Side-chain swaps in an antibody Fv against a polyketide synthase

The target was a polyketide synthase from the Rhizobium/Agrobacterium group, possibly a single domain of it: MSDVQTKFSYAEAKTWLVEKFAYKLSVPASEIDVNKIFTDFGLDSTETLVLAGEMEQWLGFELPPTAMWYHPTIEKLANYLVEAKDLFEKGEL

The starting heavy and light chains, each numbered sequentially, were: VH: EVQLLESGGGLVQPGGSLRLSCAASGFTSDYSLMAWVRQAPGKGLEWVSLLLQPDDETYYADSVKGRFTISRDNSKNTLFLQMNRLRVEDTAVYFCVRHNLFKDLDSALWGRGTLVTVSS VL: DIQMTQSPSTLSASVGDRVTMTCRASQTVVLLLAWYQQKPGKAPKLLIYQASRLNSGIPSRFSGSGSGTEFTLTISSLQPDDVATYYCQQYRLLSTFGLGTKVEIK

The two are predicted to dock like this:
Amino acid sequence: MSDVQTKFSYAEAKTWLVEKFAYKLSVPASEIDVNKIFTDFGLDSTETLVLAGEMEQWLGFELPPTAMWYHPTIEKLANYLVEAKDLFEKGEL
Amino acid sequence: EVQLLESGGGLVQPGGSLRLSCAASGFTSDYSLMAWVRQAPGKGLEWVSLLLQPDDETYYADSVKGRFTISRDNSKNTLFLQMNRLRVEDTAVYFCVRHNLFKDLDSALWGRGTLVTVSS
Amino acid sequence: DIQMTQSPSTLSASVGDRVTMTCRASQTVVLLLAWYQQKPGKAPKLLIYQASRLNSGIPSRFSGSGSGTEFTLTISSLQPDDVATYYCQQYRLLSTFGLGTKVEIK
Repeated sequence: MSDVQTKFSYAEAKTWLVEKFAYKLSVPASEIDVNKIFTDFGLDSTETLVLAGEMEQWLGFELPPTAMWYHPTIEKLANYLVEAKDLFEKGEL
Repeated sequence: EVQLLESGGGLVQPGGSLRLSCAASGFTSDYSLMAWVRQAPGKGLEWVSLLLQPDDETYYADSVKGRFTISRDNSKNTLFLQMNRLRVEDTAVYFCVRHNLFKDLDSALWGRGTLVTVSS
Repeated sequence: DIQMTQSPSTLSASVGDRVTMTCRASQTVVLLLAWYQQKPGKAPKLLIYQASRLNSGIPSRFSGSGSGTEFTLTISSLQPDDVATYYCQQYRLLSTFGLGTKVEIK
């Protein structure tokens, strides 16, 4: 985990997401395809909501509950999180 | 202040085509949901099509898939709906909806709607 | 597609009455359910989002409850200004609206 707030980067967000999916699926992180749509991983709507809550706890702010549905791959969600964090730090969320 | 204005509605024969436009003035987020919602006379609301920025992913209701195409002007805040092979059941007021994806539906804006009438 | 069943289709009540209408989803939408008020000739007006969150500027007599597949909109004390058609909307998958509940004053 990076300790640098300005470096809430795509790489940090991607790494966090990859590790979370790897844990939930009981597979090595290397098997996680960052371009795979979340529903193809086999997560149901409840598991997705739980993951969203963990993500908000990690970020320190709320996201709209639609975030994982509208940004449905690790790659897309990580890009969205970087921008969301930037807006939050600017007071624009 | 952001405002949405639809245009391009009118009377058209079955099998015909129309192109609806929705201009947004005054802003936006790089992460937006843009959509068309329609309402047939005396009927309820029906979601027709969605476009998600920035990737421009598009989605369509089964009733219009293959006939309608949602798109946007890459220079500005204009959303389009190209409607081909129109049917009488496509007759409706078409609303433009725009929504900031860093927020929830409370940030969504609705246009006033434009009427499309498909009739012989 | 998630189908939304809304009931009743028409509801008639007196001013001051507590009014309740329901919306059922064919599969879970978790909390991604909204309620709208629509008056003739106007665009829909958002009342409630995330099943129970009151939109800014909406009177507190409106409230929403439920999760998963069963949702309720309540008007605690019906006012003449509340005569309208009310729609629920799921916004989890491809957004689907109910057919509406028309509220009338006796």

All structures and effects described here were computed predictions, and none was tested experimentally.

The first variant was heavy L33I, at a CDR-H1 leucine that lay against target Y70. Under this swap, predicted binding was worse. The isoleucine still reached Y70, so the contacts did not explain the loss, though branching nearer the backbone may have fitted less well. The starting Fv remained the working design.

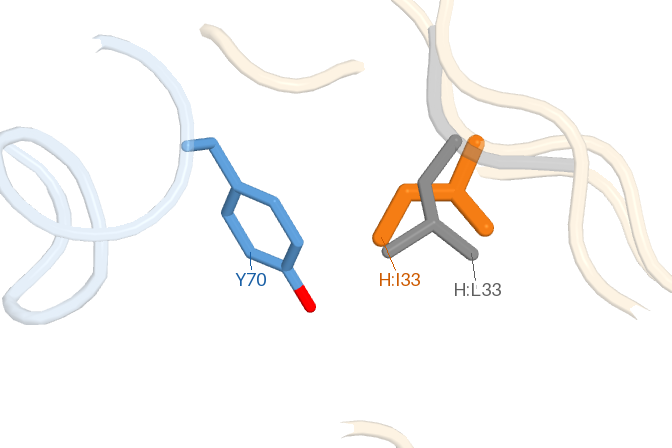
Heavy L33I beside target Y70, with the old side chain gray, the new one orange and target residues blue. Throughout, dashed lines are the polar contacts of just the one model drawn; the discussion ignores those that don't recur across predictions.

Heavy F102L changed a CDR-H3 phenylalanine that nestled among target Y80, E83, A84, L87 and L93. It was expected to weaken binding severely, and was dropped. The Fv could no longer be placed reliably on the target. Leucine is hydrophobic too, so this largely nonpolar patch probably needed the size and flat shape of the ring.

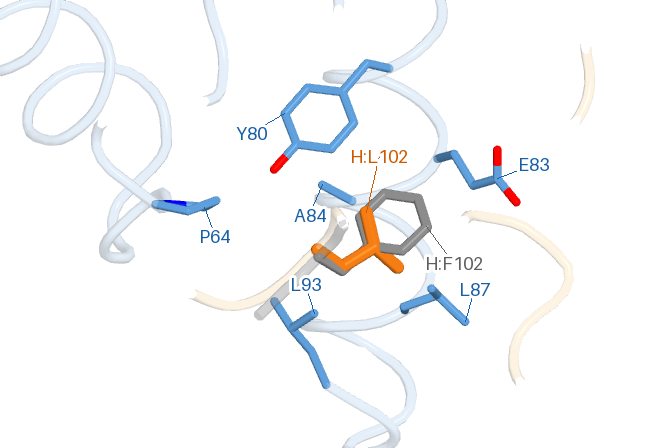
Heavy F102L with target P64, Y80, E83, A84, L87 and L93.

Next came heavy Y31F, heavy E57P and light L32S. Heavy Y31 had rested on target H71, Y80 and E83, heavy E57 had formed a salt bridge with target K76, and light L32 had covered target P65 and T66. The model said the trio greatly weakened the interface, and gave no dependable pose. A hydroxyl, a charge and a hydrophobic contact went at once, so no single swap could be blamed.

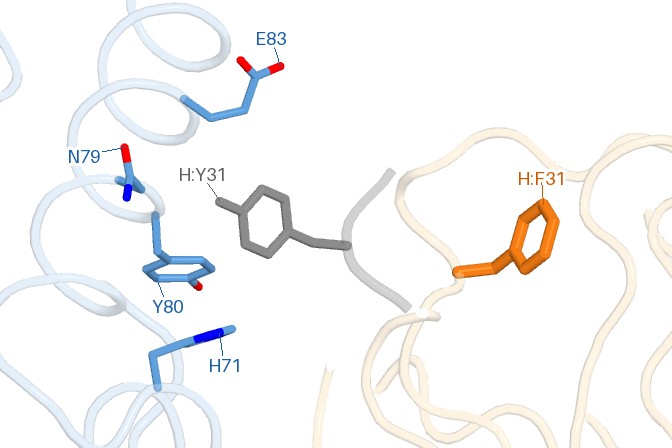
Heavy Y31F with target H71, N79, Y80 and E83, the designs superimposed.

Heavy E57D, shortening an acid that paired with target K76, was combined with heavy F102L at the patch around target Y80. For predicted binding, the pair was very harmful. The Fv settled differently, with heavy D57 bridging to target K85 and heavy L102 against target W16 and E19. Losing the ring could have been enough to dislodge it, given how F102L had behaved alone.

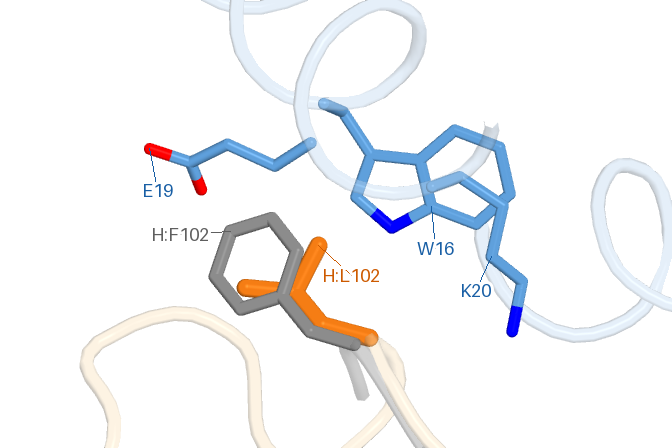
Heavy F102L with target W16, E19 and K20, the designs superimposed.

Another variant joined heavy Y31L, light Y91M and light R92K. The heavy tyrosine had touched target H71, Y80 and E83, while the two CDR-L3 residues had met target T66 and W69, respectively. If the Fv took on these swaps, its engagement would likely be badly impaired. The pose shifted, and heavy L31 lay on target Y80, E83, A84 and L87. Light K92 kept target W69, light M91 made a backbone hydrogen bond to target Y70, and heavy L52 and P54 found new contacts. However, heavy F102 lost target Y80 and E83, and heavy D55 lost its salt bridge to target K76. The new contacts apparently could not replace the old.

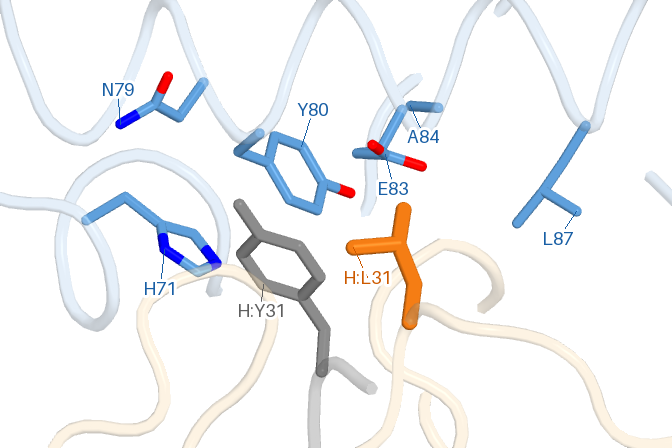
Heavy Y31L with target H71, N79, Y80, E83, A84 and L87.

Light Y91K then changed only the tyrosine lying on target T66. Under it, modelled binding was worse. The pose again shifted, with a backbone hydrogen bond to target Y70 in place of the T66 packing. A flexible, charged chain was probably a poor substitute for the broad face of a ring.

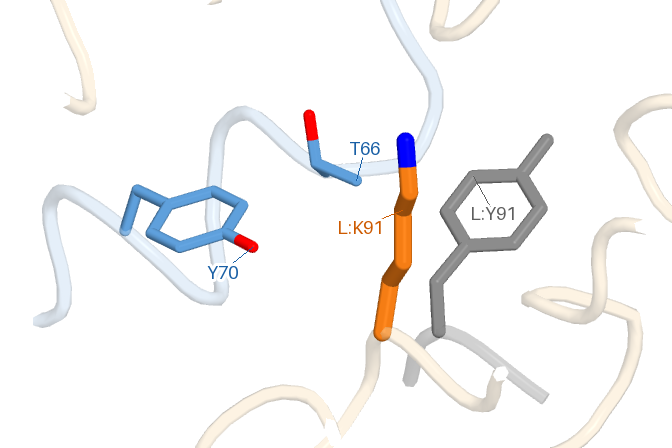
Light Y91K with target T66 and Y70.

Heavy D55E and heavy F102L were tried with light T28S. The aspartate had paired with target K76, the phenylalanine had filled the patch around target Y80, and the threonine had no lasting contact. The set was expected to weaken binding sharply. No trustworthy pose emerged, and since F102L had done the same by itself, little could be learned about its companions.

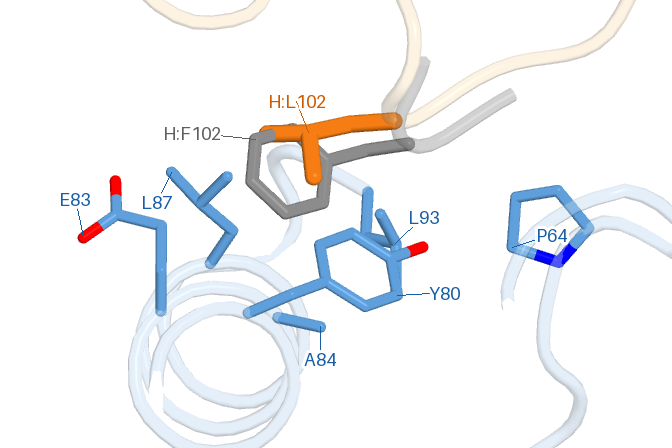
Heavy F102L with target P64, Y80, E83, A84, L87 and L93.

Heavy Y31W enlarged the ring against target H71, Y80 and E83, and light L32K replaced the leucine over target P65 and T66. The model said these two weakened the interface greatly, leaving the pose uncertain. The indole may have been too bulky, or the lysine's charge unwelcome beside a proline that favors nonpolar company; the variant could not separate the two.

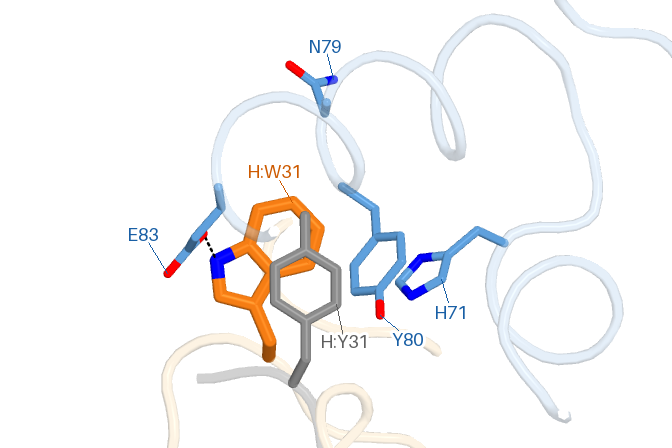
Heavy Y31W with target H71, N79, Y80 and E83.

Heavy E57D returned with heavy M34E and H99R. Of the old residues, only E57 had a steady partner, target K76. For predicted binding, the combination was harmful. Heavy D57 kept the salt bridge and heavy R99 gained a hydrogen bond to target T66, but heavy D55 now merely leaned on K76 without pairing its charge. Heavy E34 made no steady target contact, though it put an acid where a side chain usually points into the domain core. Either that or the lost bridge could have outweighed the new bond.

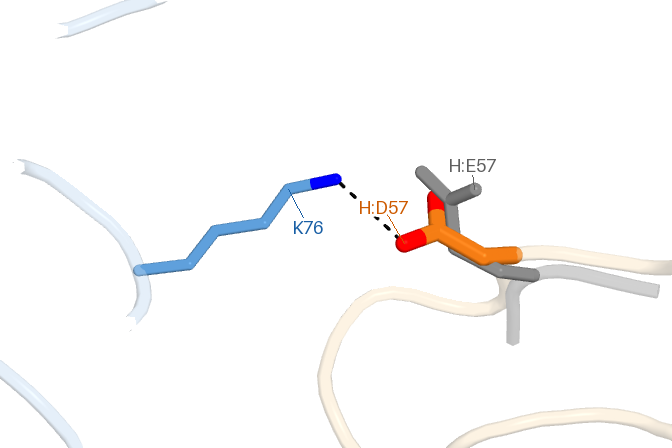
Heavy E57D with target K76.

The next swaps were heavy L52P, heavy D104S and light R92Q, whose old side chains had respectively packed against target Y70, grazed target P64 and P65, and lain on target W69. With all three, engagement would likely be severely impaired. The model found no convincing placement. Proline may have distorted CDR-H2, and glutamine lacks the positive charge that suits a tryptophan face, but neither idea was tested alone.

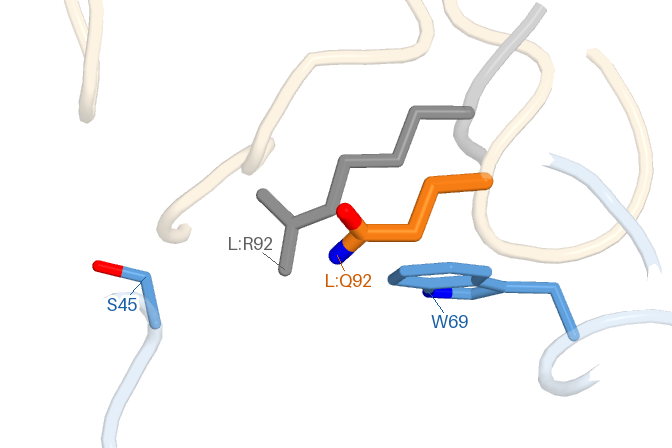
Light R92Q with target S45 and W69.

Light T28S, V30Q and R53H altered residues with no steady hold on the target. Under these swaps, predicted binding was worse. Light Q30 just brushed target W69 and the other two stayed clear, so the contacts offered no real explanation. The starting Fv was still the working design.

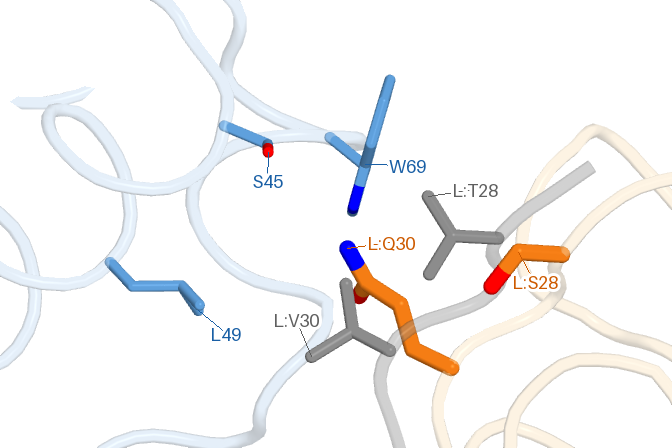
Light V30Q and T28S with target S45, L49 and W69.

Heavy T58I in CDR-H2 and heavy L105I in CDR-H3 likewise changed residues without a steady target partner. The pair was expected to improve binding, and both swaps entered the working design. Neither isoleucine made a lasting contact. They might have steadied the loops carrying heavy E57 and F102, but that was conjecture, and the credit could not be divided.

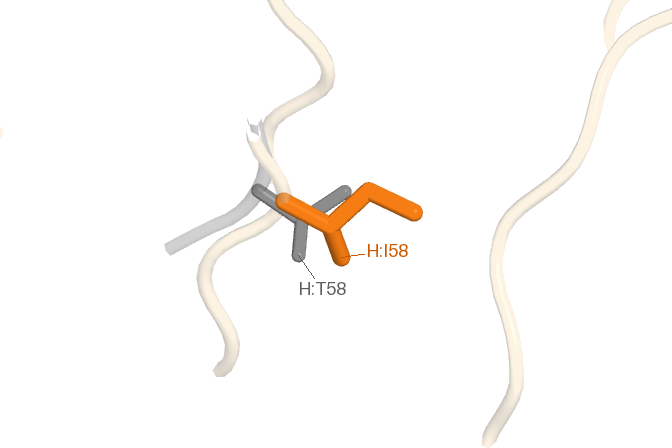
Heavy T58I, with no target residue near enough to draw.

On that background came heavy E57P, heavy F102L and light Y91T, replacing residues that met target K76, the Y80 patch and T66, respectively. The model said they weakened the interface drastically, and they were discarded. No reliable pose remained, unsurprisingly with a salt-bridging acid and two aromatic rings gone together.

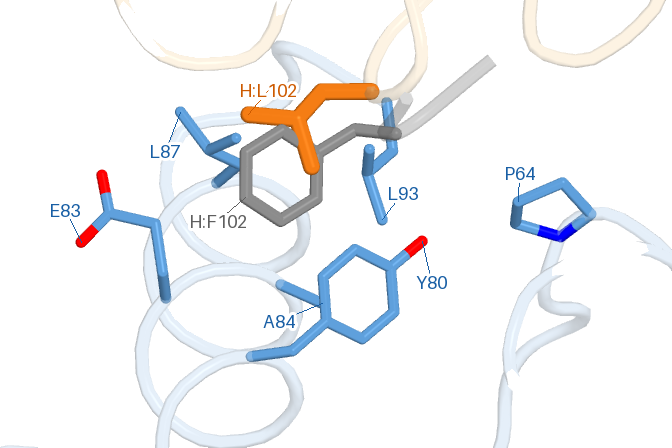
Heavy F102L with target P64, Y80, E83, A84, L87 and L93, the designs superimposed.

Heavy F102S and K103V changed the phenylalanine on the Y80 patch of the target and its neighbor, which only skimmed target P64, E92 and L93. For modelled binding, this was harmful. The Fv adopted a different pose, with heavy S102 on target I37 and heavy V103 just reaching target K76. The penalty was milder than with leucine, but it described another arrangement and gave no sign that serine could fill the original patch.

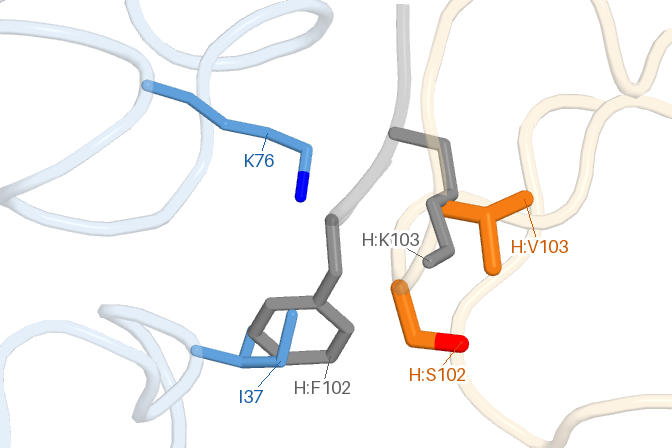
Heavy F102S and K103V with target I37 and K76, the designs superimposed.

Heavy D30S, Q53L and H99Q followed. The aspartate had sat close to target E83, acid facing acid, while the other two had no steady contact. If the Fv took on these swaps, its engagement would likely be enhanced, and all three joined the working design. Heavy S30 hydrogen-bonded to E83, and heavy L53 and Q99 stayed off the target. Trading a repulsion for a hydrogen bond was the most plausible reason, although D30S was never tried alone.

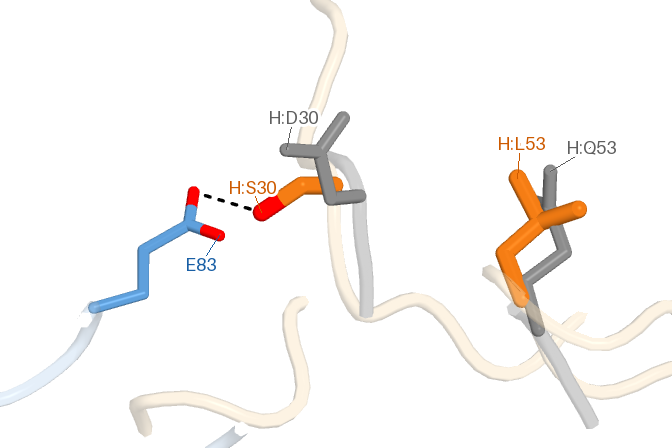
Heavy D30S and Q53L with target E83.

Heavy L101F was then combined with light R53G and Y91L. The leucine had lain on target Y70, its backbone hydrogen-bonded to target Y80; the arginine had grazed target E62, and the tyrosine had rested on target T66. Under this set, predicted binding was far worse, and it was not kept. The pose became uncertain. Crowding near target Y70 or loss of the light-chain ring could each have contributed.

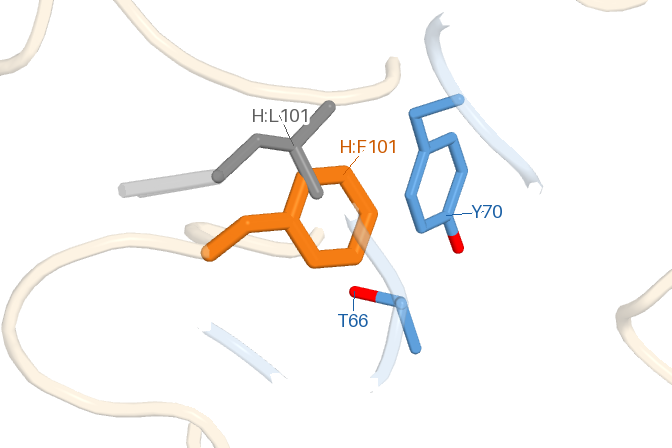
Heavy L101F with target T66 and Y70.

Light L31N replaced a CDR-L1 leucine that had no steady target contact. It was expected to improve binding and was carried into the working design. The asparagine only brushed target P65, but light Y91 gained a backbone hydrogen bond to target Y70 while heavy L52 lost its contact there. The benefit may have come from a small resettling around Y70. Light Y91M and Y91K had made that same bond in poorer variants, so the bond alone was evidently insufficient.

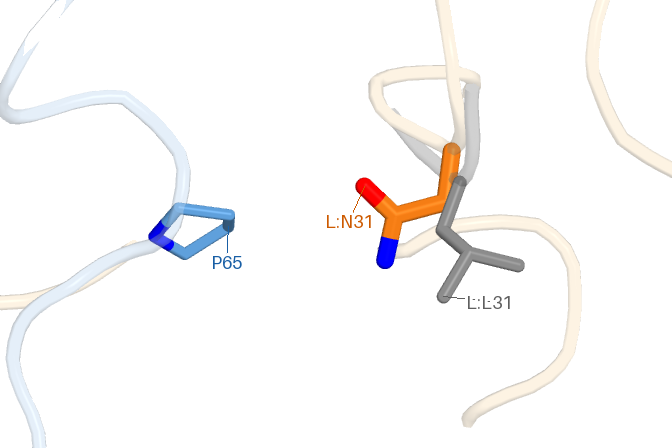
Light L31N with target P65.

Heavy F102Y added a hydroxyl to the ring among target Y80, E83, A84, L87 and L93. The model said it weakened the interface greatly, and the phenylalanine stayed. Tyrosine touched the same residues, so the contacts alone did not account for the loss. Burying a hydroxyl in largely nonpolar surroundings may have been costly.

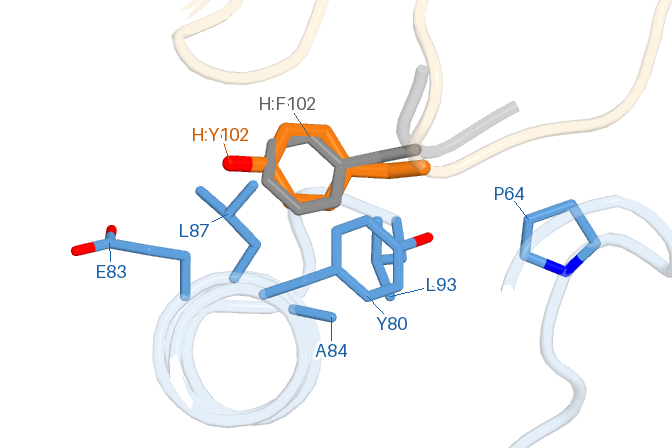
Heavy F102Y with target P64, Y80, E83, A84, L87 and L93.

The best design overall carried heavy D30S, Q53L, T58I, H99Q and L105I with light L31N. It had a confidently modelled interface and was predicted to bind far better than the starting Fv.

Its sequences were: VH: EVQLLESGGGLVQPGGSLRLSCAASGFTSSYSLMAWVRQAPGKGLEWVSLLLLPDDEIYYADSVKGRFTISRDNSKNTLFLQMNRLRVEDTAVYFCVRQNLFKDIDSALWGRGTLVTVSS VL: DIQMTQSPSTLSASVGDRVTMTCRASQTVVNLLAWYQQKPGKAPKLLIYQASRLNSGIPSRFSGSGSGTEFTLTISSLQPDDVATYYCQQYRLLSTFGLGTKVEIK

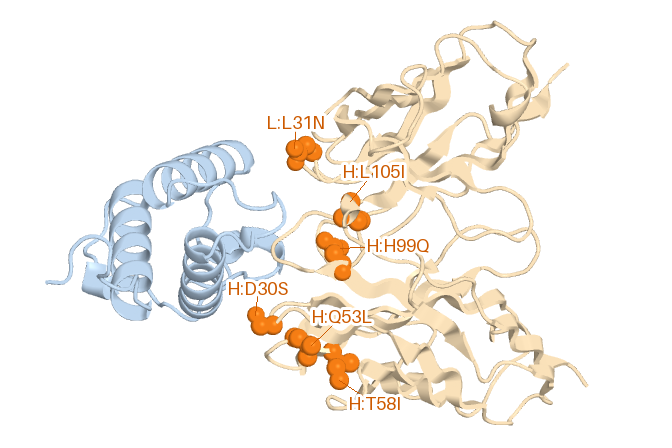
The final complex, with the target pale blue, the binder pale orange and side chains that differ from the start as orange spheres.

Above all, the predictions favored phenylalanine at heavy 102, on the helical patch of target Y80, E83, A84 and L87 and the adjoining L93. Leucine and tyrosine each cost heavily there. Nearby they favored a small, neutral hydrogen-bond donor at heavy 30, facing target E83, and retained tyrosine at heavy 31, which in the final model also bonded to the backbone of target Y80. Acids at heavy 55 and 57 answered the charge of target K76.

Around target Y70, the favored design kept leucines at heavy 33, heavy 101 and light 93. Target P65, T66 and W69 were covered by light L32, Q50, Y91 and R92, with heavy D104 on P65, while light V30 met target L49. Single swaps supported leucine over isoleucine at heavy 33 and tyrosine over lysine at light 91; most other preferences rested on grouped swaps or on the modelled contacts alone.

The predictions argued against altering the aromatic contacts, disturbing the salt bridges to target K76, or placing an acid beside target E83. They favored keeping that core intact and adjusting its rim and the neighboring loop positions, where every gain arose, though not every such swap helped.